Design review: a three-helix minibinder against a bacterial helix-turn-helix regulator

The target is a helix-turn-helix transcriptional regulator from Bacteria, a class of protein that typically binds DNA. The sequence used may be a single domain of it. The binder is a minibinder of 65 residues. The structures and binding effects described here all came from computation; none was measured in a laboratory.

Target sequence: MKCAARRRIVDLGKVFAALADDSRRKVIASLAADSEDQEHACGSFDLPVKKATRTHHFRVLREAGLVVQRDHGNGSTLRLRRTDIEEHCPGLLRILVTERDDQAGLGDSGGPGAPGEGRTEP

Starting binder sequence: PSKEEVADLLQEVLEEKDIVVKKSPDPEYAREFMSIFRLYIAGDYDEAAEKARRYLEKLRRKRNQ

This is the structural model for those sequences.
Amino acid sequence: MKCAARRRIVDLGKVFAALADDSRRKVIASLAADSEDQEHACGSFDLPVKKATRTHHFRVLREAGLVVQRDHGNGSTLRLRRTDIEEHCPGLLRILVTERDDQAGLGDSGGPGAPGEGRTEP
Amino acid sequence: PSKEEVADLLQEVLEEKDIVVKKSPDPEYAREFMSIFRLYIAGDYDEAAEKARRYLEKLRRKRNQ
């Protein structure tokens, strides 16, 4: 049995359970909106939850095969497993991005997350 | 229908939708999938399966056009 042929067996139940949470869908949608699939610092996601809950969310996403987490000594990053997701759940990422865009279009708050009231940041 | 059967239906919806959207993009497909997905998350498997099957019929008709 070849390791490449079994890279990561996608468990649909795990994938859909991982996406049941609003925060986890937001993380995936943010990653999916980056067409270059760059690494994103784990702290860069605007999640209104405690650090322990954030760590749990990232573990769930990782165990479902949706992201790769890398440790850099000074923090961790996430990268979307786009190719695997598109193979097993084609078009799902576009659905999540569309959901995010529709939710953002409902309010005057506009863009993703608060922009910091337009103040200059150091 | 079981949770697993509904999950398989959701995957079928994704596969058919992906083919149809590539031929004729329509943002309504995202809302339809999320509608079914929310039923699945809530545990309303009978309703989720009903909606998924009906939507699959629609998608398969569009695919064959």

The starting design was modelled with its first two helices against the target. From helix 1, the binder's Ala7 and Leu10 met the target's Phe16, Gln11 sat by Leu12 and hydrogen-bonded to the backbone of His88, and Leu14 lay against Cys89 and Leu92. Glu15 and Asp18 rested near Pro90, and Lys17 near Ile95. From helix 2, Ala30, Phe33 and Met34 gathered around Ile95, Phe37 covered Phe16 and Leu19, Tyr40 also reached Phe16, and Ile41 touched Ala20. Arg38 formed a salt bridge with Glu99. The site is thus a greasy strip with charged residues around it. Each step below was compared with the parent sequence, meaning the best design up to that point.

1. Consider F33I, which was predicted to worsen binding by a large margin; the parent sequence stayed as it was. In helix 2, the binder's Phe33 had rested on the target's Leu92 and Ile95. With isoleucine the model settled on no reliable placement, so the new contacts cannot be read. Isoleucine is also nonpolar but has no aromatic ring, and that loss may be what hurt.

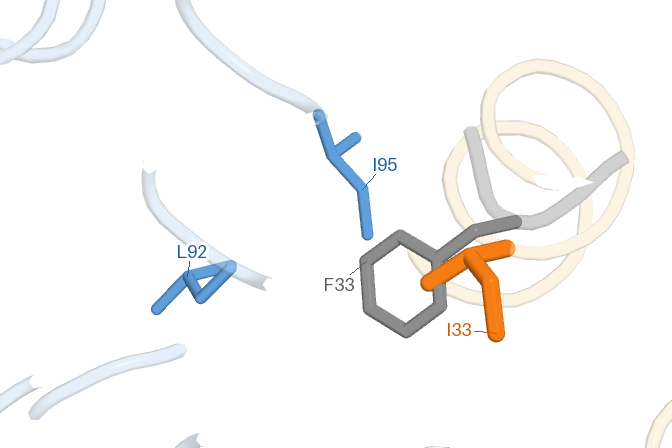
Close-up of F33I, with the old side chain in gray, the new one in orange and the target's Leu92 and Ile95 in blue. Here and below, any dashes link polar atoms that lie close in one sampled model; some don't hold up in repeat predictions, and the text doesn't count them.

2. The binder with F33Y was predicted to underperform the parent sequence, again by a large margin, and was not carried forward. The same Phe33 contacts with the target's Leu92 and Ile95 were at stake, and the model again gave no dependable pose. Tyrosine keeps the ring but adds a polar hydroxyl, which probably suited these nonpolar neighbors poorly.

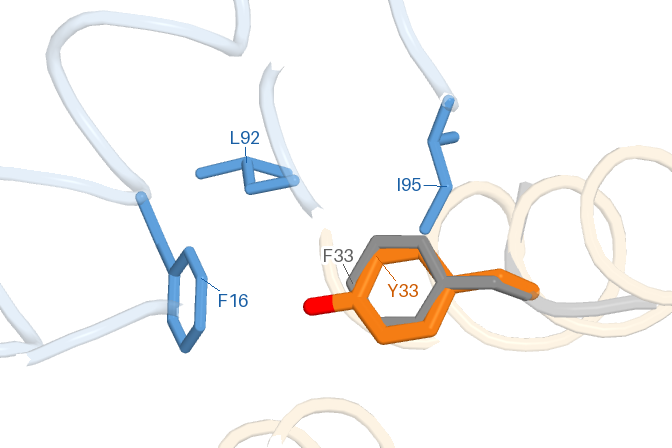
Close-up of F33Y, laid onto the earlier design's pose, with the target's Phe16, Leu92 and Ile95.

3. A7M together with Y40A was probably a much worse binder, by prediction, and the parent sequence was kept. The binder's Ala7 in helix 1 and Tyr40 in helix 2 had both met the target's Phe16. One replacement enlarged a small side chain and the other removed a large aromatic one. No trustworthy pose came back, and the pair was never split, so the loss cannot be assigned to either.

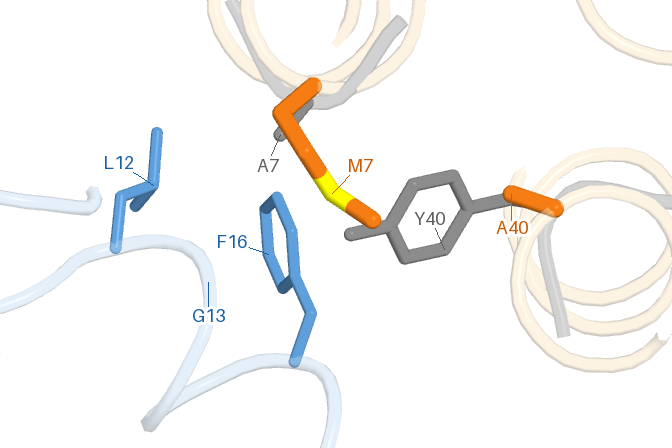
Close-up of A7M and Y40A, with the target's Leu12, Gly13 and Phe16.

4. The E15K variant showed improved predicted binding to the target and became the new parent sequence. Position 15, in helix 1, lay against the target's Pro90 before and after, with glutamate and then with lysine. The replacement reversed a charge while the listed contact stayed the same, so the contacts alone do not explain the gain.

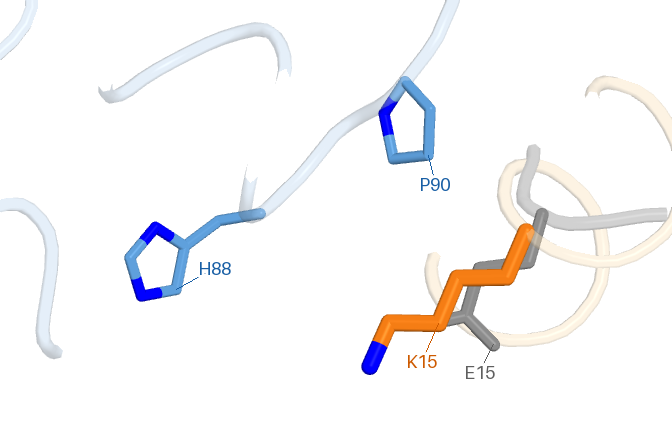
Close-up of E15K, with the target's His88 and Pro90.

5. Probably, F33I combined with F37V left the binder holding the target far less tightly, according to the model, and the pair was dropped. In helix 2, Phe33 had covered the target's Leu92 and Ile95, and Phe37 had covered Phe16 and Leu19. Neither new side chain could be placed with confidence. Both replacements gave up an aromatic ring, a likely cost, but F33I had already done badly alone, so the share due to F37V is unknown.

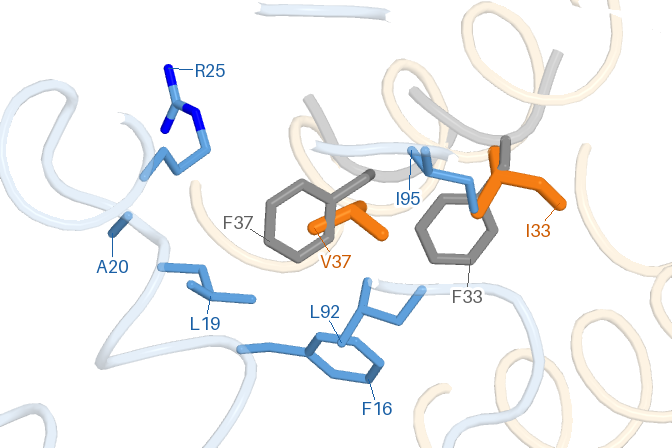
Close-up of F33I and F37V, with the target's Phe16, Leu19, Ala20, Arg25, Leu92 and Ile95.

6. Consider F37Y, which was predicted to worsen binding greatly; the parent sequence did not change. The binder's Phe37 had sat on the target's Phe16 and Leu19, both nonpolar. The tyrosine version had no reliable modelled pose. Since the ring was kept, the added hydroxyl is the likelier problem in this greasy spot.

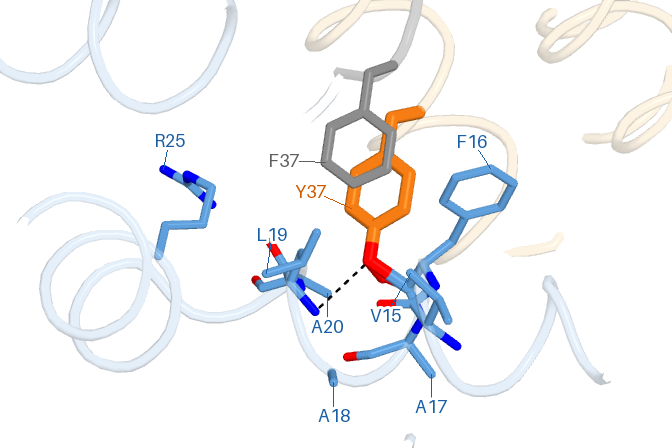
Close-up of F37Y, with the target's Val15 to Ala20 and Arg25.

7. The binder with F33M was predicted to fall far short of the parent sequence, and the replacement was discarded. Phe33 had again been meeting the target's Leu92 and Ile95, and the methionine version could not be placed dependably. Methionine is nonpolar and fairly long but not aromatic, which again suggests that the ring matters here.

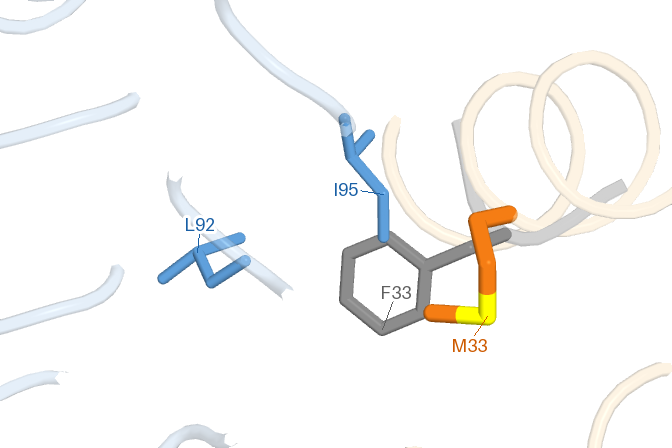
Close-up of F33M, laid onto the earlier design's pose, with the target's Leu92 and Ile95.

8. A30S together with R54K was probably a better binder, by prediction, and the pair was carried into the parent sequence. Position 30, in helix 2, met the target's Ile95 and Thr98 both as alanine and as serine. Position 54, in helix 3, had no lasting contact with the target in either form. The contacts do not show where the gain came from, and the two replacements were not separated in this step.

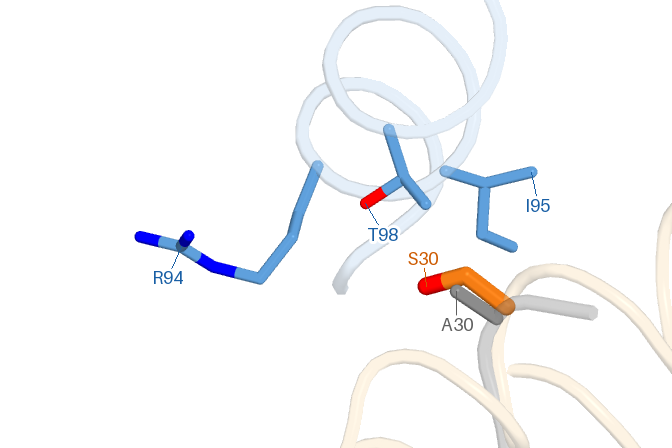
Close-up of A30S, with the target's Arg94, Ile95 and Thr98.

9. The K15R variant showed essentially unchanged predicted binding, so lysine stayed in the parent sequence. Both side chains lay against the target's Pro90 from helix 1. Arginine keeps lysine's positive charge, which probably explains why the swap mattered so little.

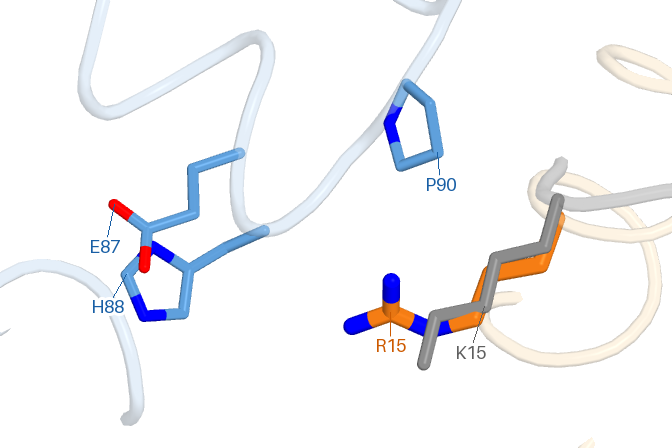
Close-up of K15R, with the target's Glu87, His88 and Pro90.

10. Probably, L14F combined with F37Y left the binder gripping the target much less tightly, as modelled, and neither was kept. The binder's Leu14 in helix 1 had touched the target's Cys89 and Leu92, while Phe37 had covered Phe16 and Leu19. No pose could be trusted. F37Y had already brought a large loss alone, so this step says little about L14F.

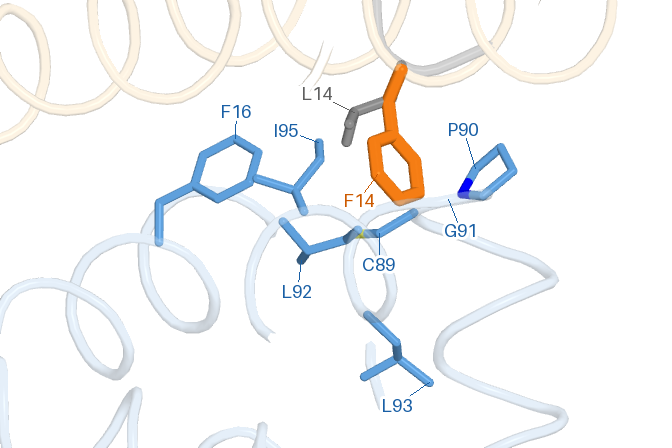
Close-up of L14F, laid onto the earlier design's pose, with the target's Phe16, Cys89 to Leu93 and Ile95.

11. Consider M34Y, which was predicted to worsen binding by a wide margin and left the parent sequence in place. In helix 2, the binder's Met34 had lain among the target's Arg25, Ile95 and Glu99. The tyrosine version yielded no dependable pose. Tyrosine is bulkier and more rigid than methionine, so it may not have fitted the same space.

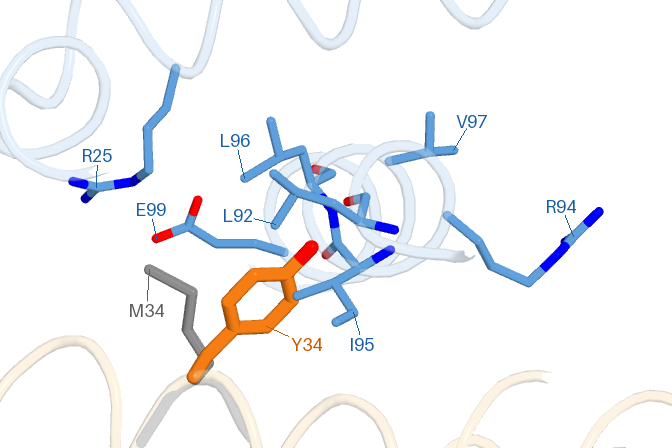
Close-up of M34Y, laid onto the earlier design's pose, with the target's Arg25, Leu92, Arg94 to Val97 and Glu99.

12. The binder with F33L was predicted to do far worse than the parent sequence and was set aside. In this parent, Phe33 rested on the target's Ile95. Leucine gave no reliable placement. Like isoleucine and methionine, it is nonpolar without a ring, which fits the view that this position calls for phenylalanine itself.

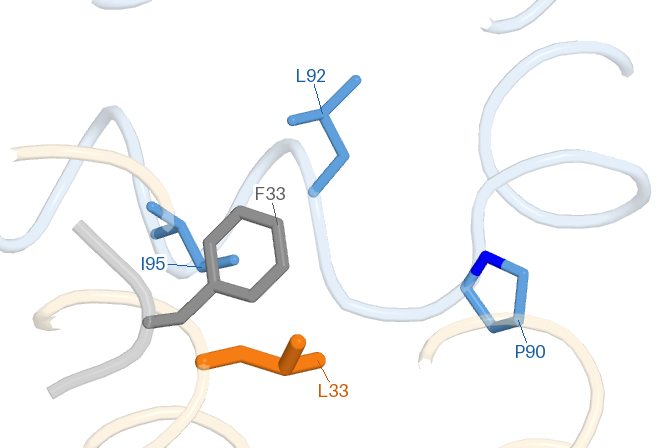
Close-up of F33L, with the target's Pro90, Leu92 and Ile95.

13. I41D was probably a worse binder, by prediction, and the parent sequence kept its isoleucine. Position 41, in helix 2, touched the target's Ala20 before and after, and the binder's Phe37 gained a contact with Ala20 as well. That did not rescue the design. A negative charge beside a small nonpolar side chain is a likely cost.

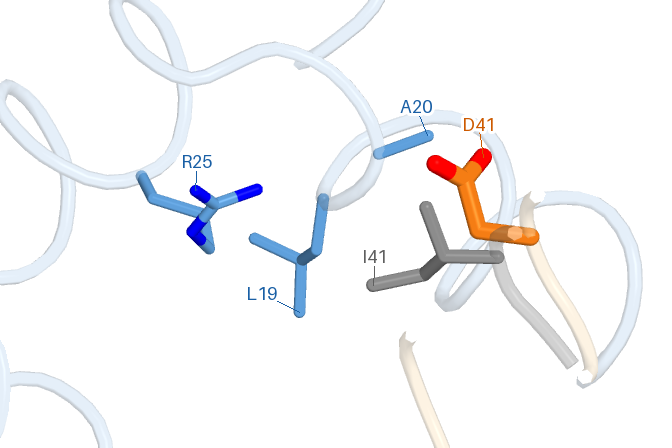
Close-up of I41D, with the target's Leu19, Ala20 and Arg25.

14. The variant with R31K and F37Q showed greatly reduced predicted binding, and neither replacement was retained. In helix 2, the binder's Arg31 had formed a salt bridge with the target's Asp102, and Phe37 had covered Phe16 and Leu19. The new pose was not reliable. Polar glutamine probably suits that nonpolar pair poorly, but the step does not separate its effect from that of R31K.

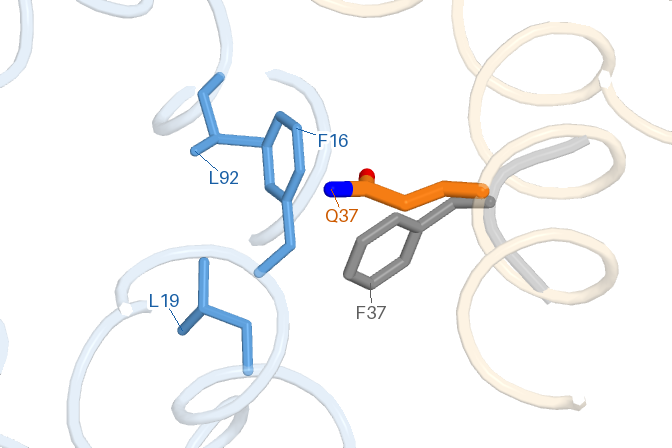
Close-up of F37Q, laid onto the earlier design's pose, with the target's Phe16, Leu19 and Leu92.

15. Probably, L14M left the binder holding the target less tightly, in the model's estimate, so leucine remained. Methionine kept the contacts with the target's Cys89 and Leu92 and added Ile95, while the binder's Asp18 gained Gly91. The contact list grew as the prediction fell, so the contacts do not account for this result.

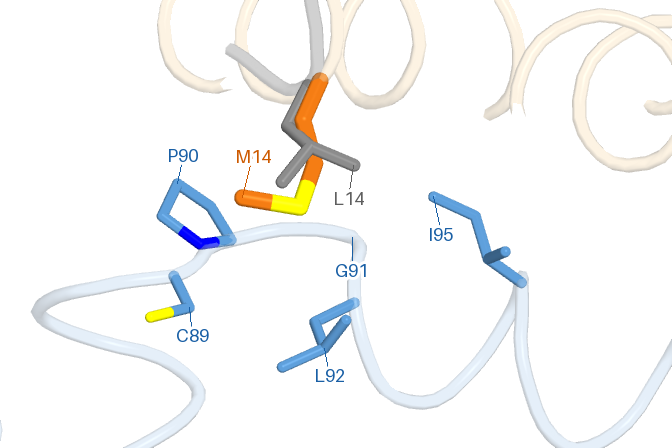
Close-up of L14M, with the old binder laid onto the new pose and the target's Cys89 to Leu92 and Ile95.

16. Consider Q11I, which was predicted to worsen binding; the parent sequence kept glutamine. From helix 1, the Gln11 side chain had touched the target's Leu12 and hydrogen-bonded to the backbone of His88. Isoleucine kept Leu12 and gained Phe16, but its side chain cannot hydrogen-bond. Losing that bond probably outweighed the extra greasy contact.

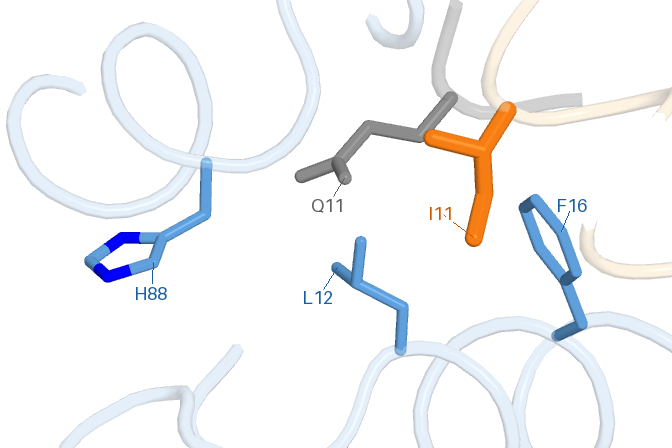
Close-up of Q11I, with the target's Leu12, Phe16 and His88.

17. The binder with K17S was predicted to outbind the parent sequence and replaced it. In helix 1, Lys17 had rested on the target's Ile95. The shorter serine gave that up and only grazed Arg94. A contact was lost, yet the prediction rose; removing a positive charge near the target's Arg94 may have helped.

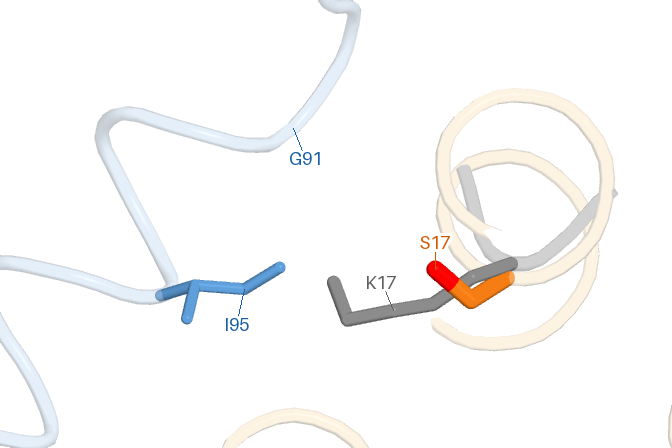
Close-up of K17S, with the target's Gly91 and Ile95.

18. S30A was probably a neutral change, by prediction, and the parent sequence kept serine. Both residues met the target's Ile95 and Thr98 from helix 2, but serine also hydrogen-bonded to Thr98. Losing that bond made little predicted difference, so it seems to contribute little here.

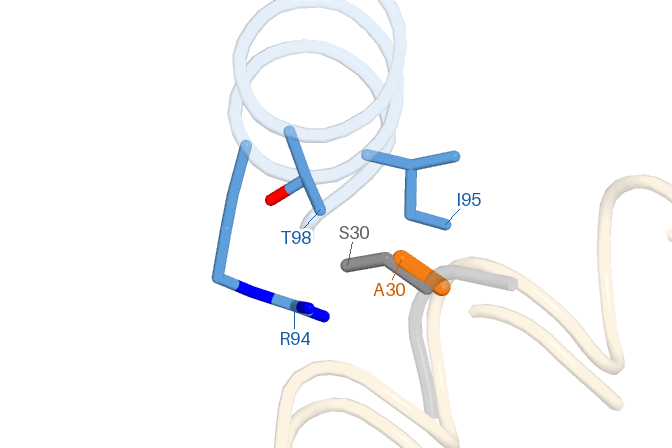
Close-up of S30A, with the target's Arg94, Ile95 and Thr98.

The best sequence overall was the one set at step 17, carrying E15K, A30S, R54K and K17S. It was predicted to bind far better than the starting design, with a confidently modelled interface. In that model, the binder's Asp18 forms a salt bridge with the target's Arg94, and Arg31 pairs with Asp102.

Final binder sequence: PSKEEVADLLQEVLKESDIVVKKSPDPEYSREFMSIFRLYIAGDYDEAAEKARKYLEKLRRKRNQ

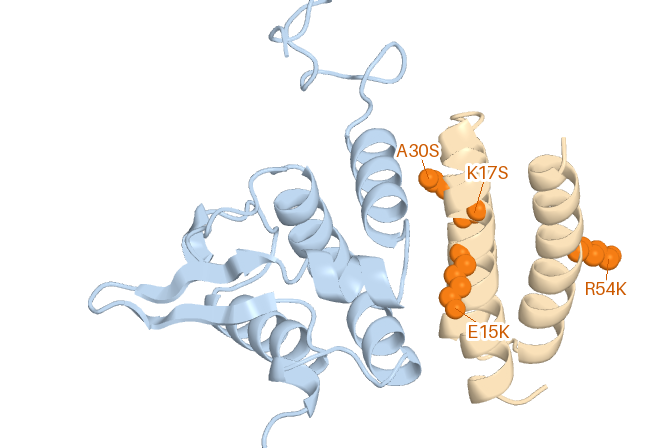
The whole final complex, with the target in pale blue, the binder in pale orange and the side chains that differ from the start as orange spheres.

What this target wants from a binder, as far as the predictions go, is a nonpolar core with carefully placed polar and charged residues around it. They favor phenylalanine at position 33, against the target's Ile95: isoleucine, leucine, methionine and tyrosine all brought large losses. They favor phenylalanine at 37 too, over the target's Phe16 and Leu19. Tyrosine failed there alone, while valine and glutamine were tried only alongside other replacements.

Methionine is favored over tyrosine at 34, leucine over methionine at 14, and isoleucine over aspartate at 41. At 11, the predictions favor a side chain that can hydrogen-bond to the backbone of His88, as glutamine does. Near Pro90, position 15 favors a positive charge, with lysine and arginine about equal and glutamate weaker. At 17, small, uncharged serine is favored over lysine.

Serine and alanine look interchangeable at 30, so the gain at step 8 remains unexplained, and R54K was never tested alone. Ala7, Tyr40 and Arg31 are best left alone until each is tested singly. The main things to avoid are polar groups on the greasy core and swaps judged only by how many contacts they add.